Scientist: An arginine on one of the target's helices sits cradled by an antibody light-chain loop. The target is a DEK-C domain-containing protein from Saprolegniaceae: MARKAEEKMPSEATESPKSSPSSEKAVPSSLSQDLQDRVKKIMDEGDIQKLTLKAVMETLTHDLEKDVSMHKRAIKEFISDNL

The starting antibody Fv is: VH: EVQLVQSGAEVKKPGASVKVSCKASGYTIEYKVMYWVRQAPGQGLEWIGEIYPHFRDTNFNEKFKSRATLTVDTSTSTAYLELSSLRSEDTAVYYCARIRPKDYWGQGTLVTVSS VL: DIQMTQSPSSLSASVGDRVTITCKASQNIYSYLAWFQQKPGKAPKGLIRSASSLLSGVPSRFSGSGSGTDFTLTISSLQPEDFATYYCQQSYGDSRTFGQGTKVEIK

Folding the sequences together gives this model.
């Protein structure tokens, strides 16, 4: 039913931002890199104007075969950051 | 530059409602989360709720859920908090904030509820 | 409902001291923990997101650690501008709760 990638994804912390006191950068997402990539893919493949949070959560739950409800706010925030 | 400018201080009687405005400039209000926080005199911070205008979605502190309404008017770039059935313990400074992607806070609005 | 308990409620310290503030959640919140600073008469200011991610413009003497239920904010060498009240905040699921705050005062 669900199709998985052949290998494990890189860890969520592989690209941590290095901030300088003189540089202003966006607040980093609290989502793992894997979740960020998956949400971004859903956004890219879908119609952003009709995208619902319910649909995103259902897709993630299905694809990961686990409950992701604990990440709901972080997912909403990540989507909003990327609109 | 991003700015959040809130409406002025309010004095209310118990049982009344208050509507605090937060005018955003320097970005498109529809695409960013707006947070609402209050602080009673001499007390800590208390989250009221937040609005995701694009999703037409809100999250509330359960304490306020029955009395608070969050809205955004994109045509005036203004967010609103309305709190009804005011009590004396609602006396506080009310803040709007956009804490993503960068941290910006309004100046605060003092609401005083007294008989 | 997720309760956040900070320790200590207040502390006195000297410039140059290492300051440690703890925050305990009543349940697992993973790393959905932020730290804020507030000076008297001012709006709060974000310091750290995701337990350990320092926000832009925040001095490197600030650091955060922890996951699950136990979290720590550390100021490695306290500066005069760091005398303030510090709040942790959880953002797990649909809820968001501040701790009661920790006031850092001049000794």

How should I read its variants?

Colleague: Every structure and effect here is computed, with outcomes drawn from comparing predicted interfaces, and nothing is measured. HC and LC mark the antibody's heavy and light chains, each numbered sequentially. Other residues are the target's, including that arginine, Arg73.

Scientist: What about tyrosine in place of HC Glu50, which forms a salt bridge with Arg73 and lies near Glu77?

Colleague: Computed binding goes down, and no reliable pose emerges. Losing the salt bridge probably outweighs any relief from repulsion by Glu77.

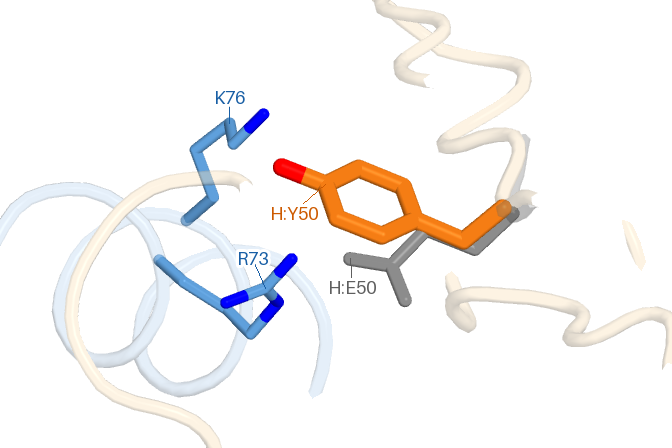
Tyrosine replaces HC Glu50 near Arg73 and Lys76, with old side chains gray, new ones orange and target residues blue. These views use one predicted model apiece and draw its polar contacts as dashes; only those that persist from model to model count as bonds in the text.

Scientist: Take leucine in place of LC Tyr32, with histidine in place of LC Ser91. The tyrosine lies against Ser30, His71 and Ala74, hydrogen-bonding to His71; the serine's backbone bonds to Arg73.

Colleague: The pair underperforms in silico. Its pose is uncertain, and neither mutation can be singled out.

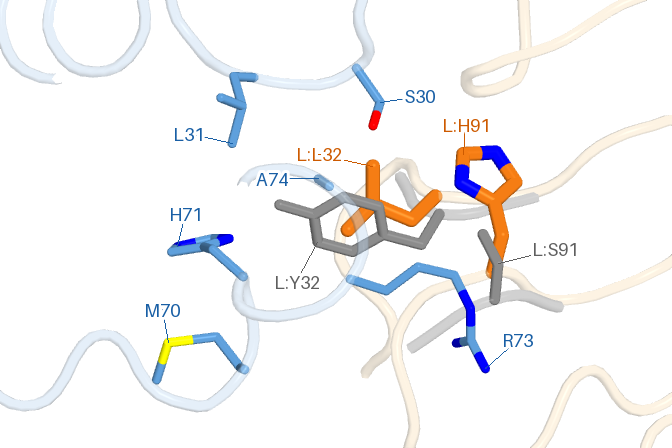
LC Leu32 and LC His91 appear with Ser30, His71, Arg73 and Ala74.

Scientist: And methionine in place of HC Tyr31, which rests on Leu83?

Colleague: Predicted binding is about level. Methionine also rests on Leu83, suggesting either hydrophobic side chain serves. The starting design remains the running best.

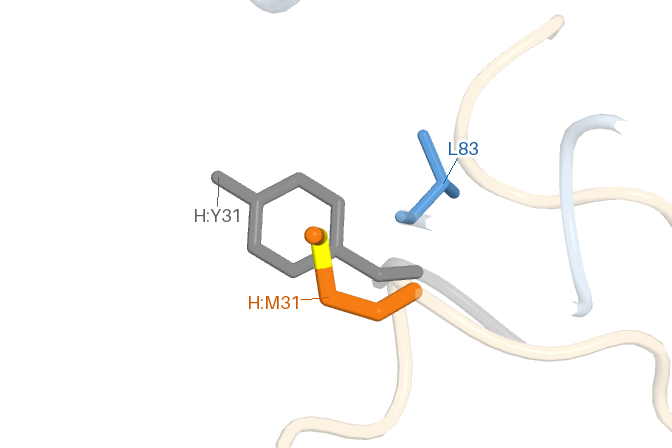
Methionine replaces HC Tyr31 beside Leu83.

Scientist: LC Arg96 forms a salt bridge with Glu77 while pressing against the like-charged Arg73. What does aspartate in its place do?

Colleague: Computed binding hardly changes, so it is not kept. Aspartate pairs with Arg73 instead, perhaps an even trade between oppositely charged neighbours.

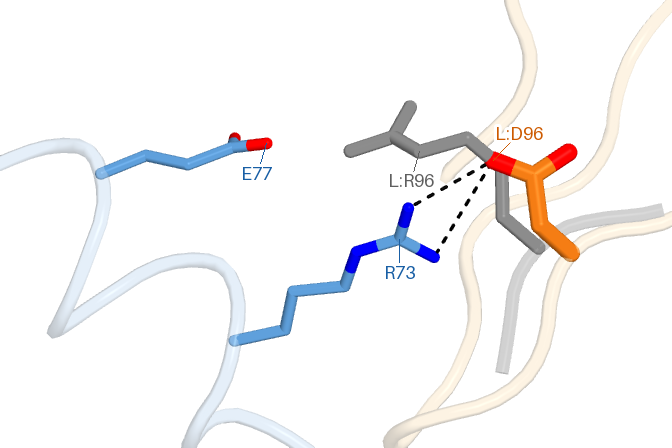
Aspartate replaces LC Arg96 near Arg73 and Glu77.

Scientist: Consider serine in place of HC Ile29, which has no stable contact, with lysine in place of HC Arg100, which touches Val27 and forms salt bridges with Glu77 and Asp81.

Colleague: This variant is predicted to bind better and becomes the running best. The serine grazes Leu83 and the lysine lies against Asp81. As the pose shifts, HC Lys32 and HC His54 gain hydrogen bonds to the target's backbone, while contacts with Val27 are lost. The repositioning may help, but neither mutation earns credit alone.

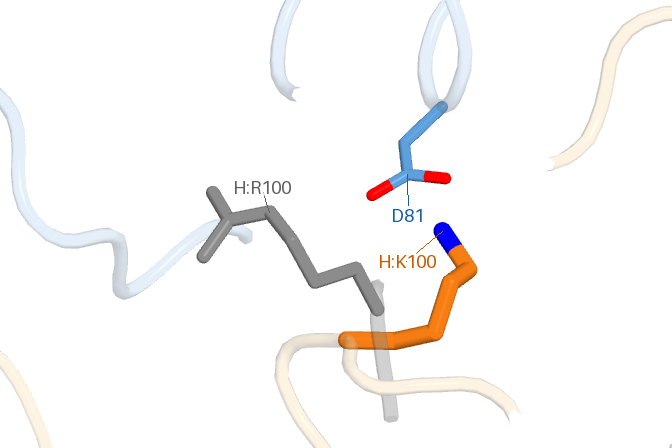
Lysine replaces HC Arg100 beside Asp81.

Scientist: What about arginine in place of HC Tyr52, which lies across Lys76 and Glu77?

Colleague: Computed binding goes down sharply, with no dependable pose. Arginine probably loses the ring's packing and brings positive charge near Lys76.

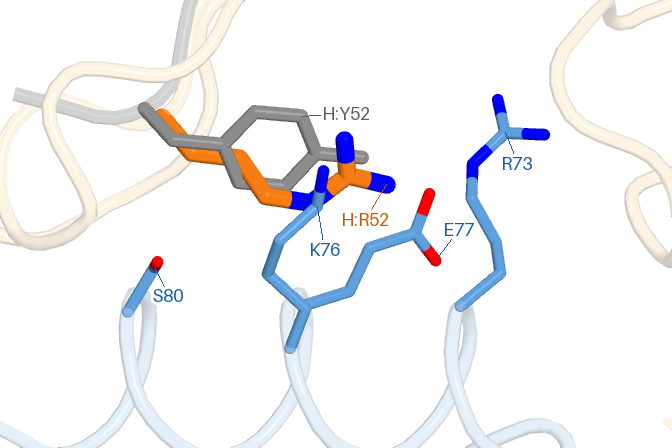
Arginine replaces HC Tyr52 near Arg73, Lys76, Glu77 and Ser80.

Scientist: And glutamine in place of HC Lys32, now hydrogen-bonded to the backbone of Asp81?

Colleague: It outperforms the running best in silico and is carried forward. Glutamine only brushes Ser80 and Asp81, so the contacts don't explain the gain.

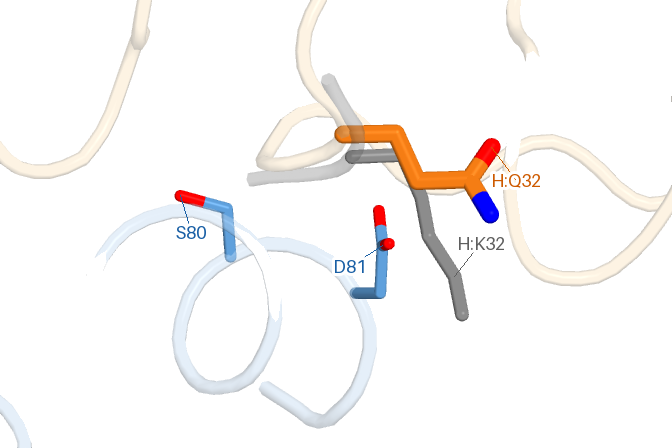
Glutamine replaces HC Lys32 near Ser80 and Asp81.

Scientist: Take asparagine in place of LC Tyr32, with glutamate in place of LC Ser91. The tyrosine spans Ser30, His71 and Ala74, while the serine just reaches Arg73.

Colleague: That variant is predicted to bind far worse. In a different pose, asparagine hydrogen-bonds to Ser29 and glutamate finds no lasting partner. Losing the ring may matter, though the effects are entangled.

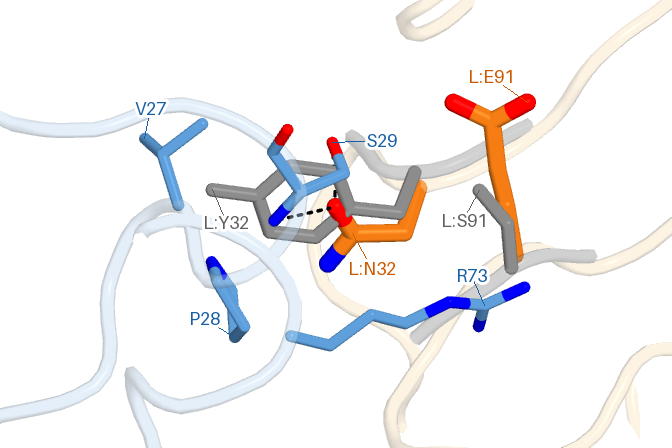
LC Asn32 and LC Glu91 appear with Val27, Pro28, Ser29 and Arg73.

Scientist: HC His54, in CDR-H2, touches Leu83 and hydrogen-bonds to the backbone of Leu51. How does phenylalanine fare in its place?

Colleague: Computed binding goes up, making this the running best. Phenylalanine nestles against Ile48, Leu51, Ile79 and Leu83, and covering that hydrophobic patch plausibly repays the lost hydrogen bond. LC Tyr32 also gains a bond to the backbone of Leu31.

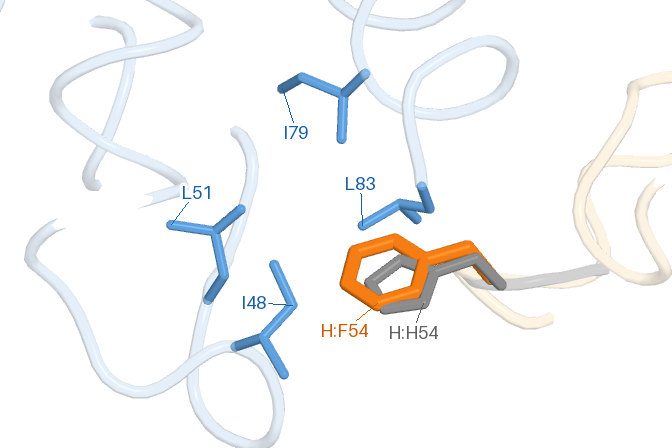
Phenylalanine replaces HC His54 among Ile48, Leu51, Ile79 and Leu83.

Scientist: What about phenylalanine in place of LC Arg96, still against Arg73 and paired with Glu77?

Colleague: It underperforms in silico. The ring touches Arg73 but cannot form a salt bridge. Since aspartate was tolerated in an earlier design, this position seems to favor a charge of either sign.

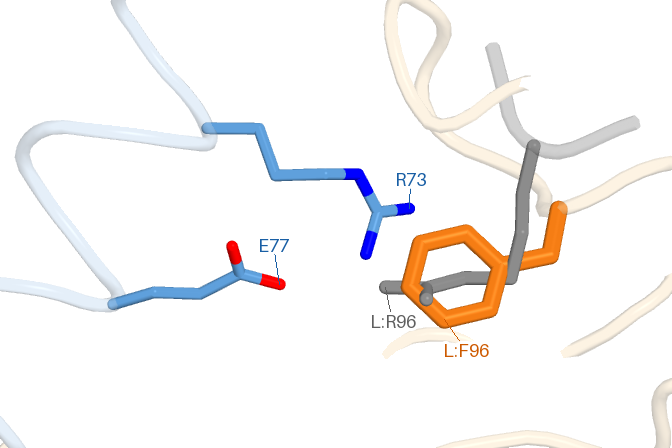
Phenylalanine replaces LC Arg96 near Arg73 and Glu77.

Scientist: Consider glutamate in place of HC Lys102, which now lacks a steady contact, with arginine in place of LC Tyr32, which meets Ser30, Leu31, His71 and Ala74.

Colleague: Computed binding goes down steeply. No trustworthy pose emerges, and the pair cannot show which mutation is responsible.

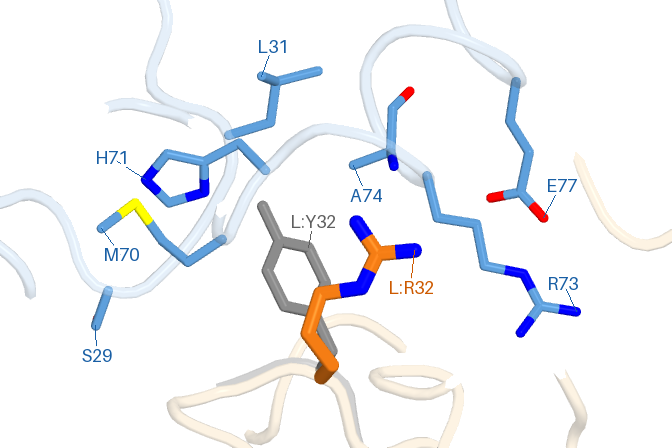
Arginine replaces LC Tyr32 near Leu31, His71, Arg73 and Ala74.

Scientist: And glycine in place of LC Tyr30, which now rests on Ser29 and Met70?

Colleague: The variant is predicted to bind worse. Glycine merely skims Val27 and Pro28, and HC Lys100 loses the salt bridge it has with Glu77 in the running best. The ring's packing probably helps seat the light chain.

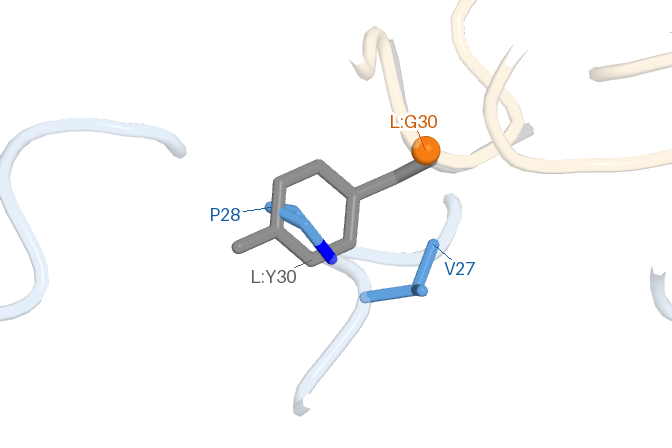
Glycine replaces LC Tyr30 near Val27 and Pro28.

Scientist: LC Asp94, in CDR-L3, makes only glancing contact with Arg73. What does phenylalanine in its place do?

Colleague: Computed binding goes down. Its backbone bonds to Arg73, but the ring gains no packing. The shifted pose breaks the links from HC Lys100 to Glu77 and from LC Tyr32 to Leu31, which may explain the loss.

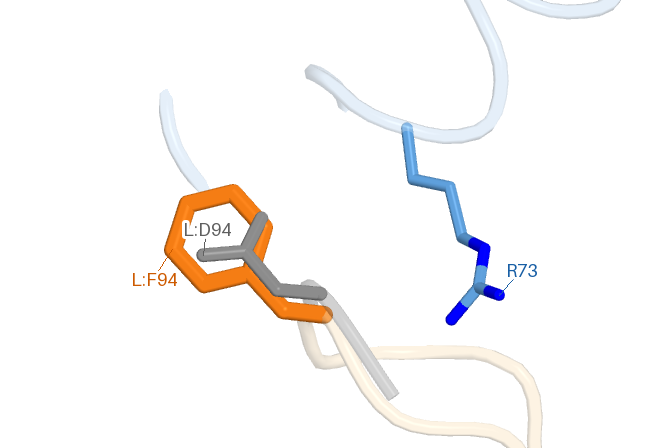
Phenylalanine replaces LC Asp94 beside Arg73.

Scientist: Take glycine in place of LC Tyr30, the ring on Ser29 and Met70, with asparagine in place of LC Gly93, whose backbone bonds to Arg73.

Colleague: Together they underperform in silico. The pose differs, with asparagine keeping the backbone bond and the new glycine lacking a steady contact. That glycine already lowers predicted binding alone, so asparagine's own effect is unclear.

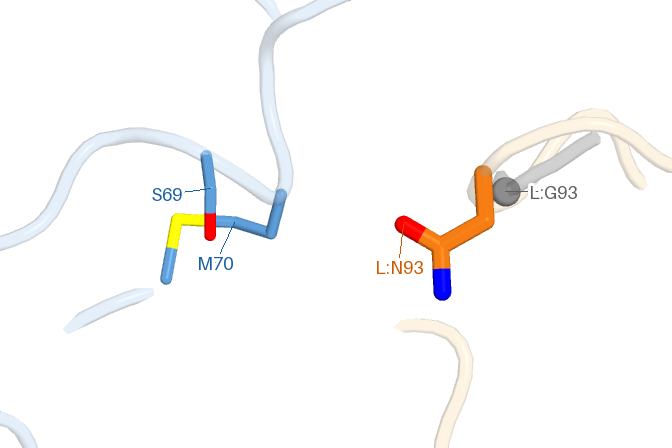
Asparagine replaces LC Gly93 near Ser69 and Met70.

Scientist: What about only arginine in place of LC Tyr32, which packs against Ser30, His71 and Ala74 and hydrogen-bonds to His71 and Leu31?

Colleague: It is predicted to bind much worse. Arginine touches Ser30 and pairs with Glu77, but gives up the other contacts, and HC Tyr35 loses its hydrogen bond to Glu77. A new salt bridge apparently cannot replace the ring's fit.

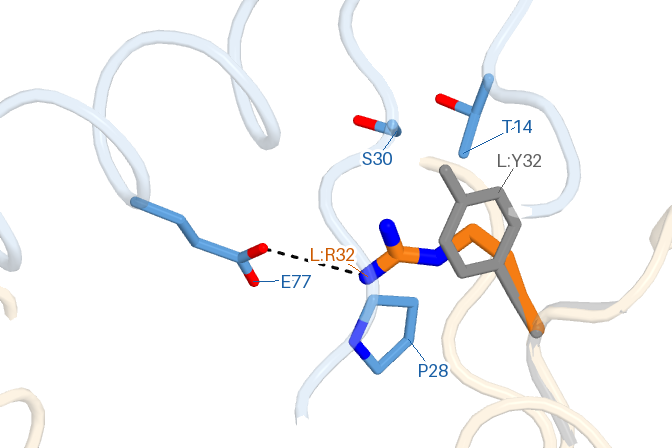
Arginine replaces LC Tyr32 near Thr14, Pro28, Ser30 and Glu77.

Scientist: And threonine in place of LC Ser53, which now has no regular contact?

Colleague: Computed binding is essentially unchanged, and serine stays. Threonine doesn't engage the target either, which is probably why.

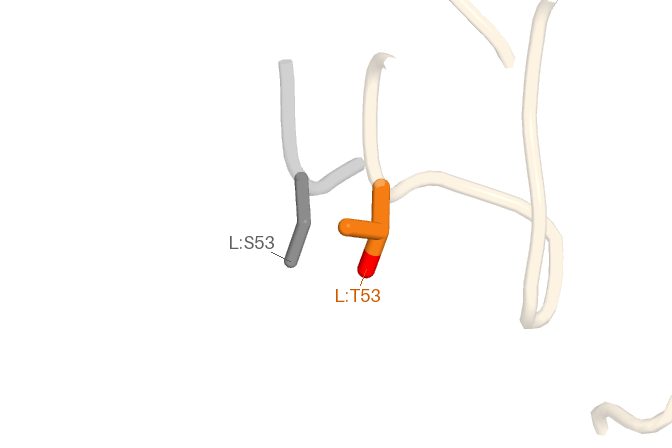
Threonine replaces LC Ser53, with no target residue close enough to draw.

Scientist: How about only leucine in place of LC Tyr32, the ring meeting Ser30, Leu31, His71 and Ala74?

Colleague: That underperforms badly in silico. Leucine scarcely reaches Ser30. Together with the arginine result, this suggests the site needs tyrosine's combination of a flat ring and hydrogen bonding.

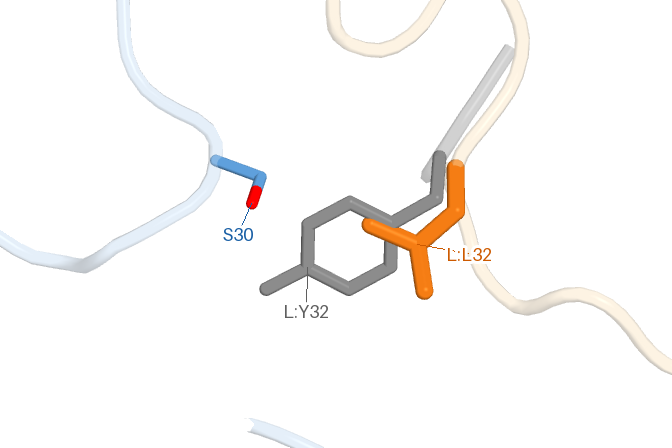
Leucine replaces LC Tyr32 beside Ser30.

Scientist: Which design is best overall?

Colleague: The one with HC Ser29, HC Gln32, HC Phe54 and HC Lys100, and the original light chain. It is predicted to bind far better than the start, with a confidently modelled interface: VH: EVQLVQSGAEVKKPGASVKVSCKASGYTSEYQVMYWVRQAPGQGLEWIGEIYPFFRDTNFNEKFKSRATLTVDTSTSTAYLELSSLRSEDTAVYYCARIKPKDYWGQGTLVTVSS VL: DIQMTQSPSSLSASVGDRVTITCKASQNIYSYLAWFQQKPGKAPKGLIRSASSLLSGVPSRFSGSGSGTDFTLTISSLQPEDFATYYCQQSYGDSRTFGQGTKVEIK

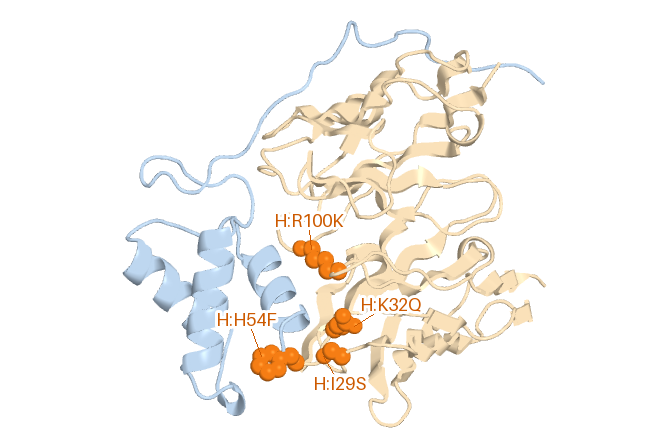
The final complex shows the target in pale blue, the binder in pale orange and changed side chains as orange spheres.

Scientist: So what does this target want from a binder?

Colleague: The predictions favor aromatic rings at several anchors: HC Phe54 on the hydrophobic patch of Ile48, Leu51, Ile79 and Leu83, HC Tyr52 across Lys76 and Glu77, LC Tyr32 against Ser30, His71 and Ala74, and LC Tyr30 on Ser29 and Met70.

They also favor matching the helix's charges. Arg73 takes HC Glu50 and the CDR-L3 backbone, Lys76 takes HC Asp57, and Glu77 takes HC Lys100 and LC Arg96. Glutamine is preferred to lysine at HC position 32, while HC position 31 and LC position 53 tolerate the substitutions tried.

The predictions argue against trading away those anchoring rings, especially LC Tyr32 and HC Tyr52, and against putting aromatic side chains in place of HC Glu50, LC Asp94 or LC Arg96 around Arg73.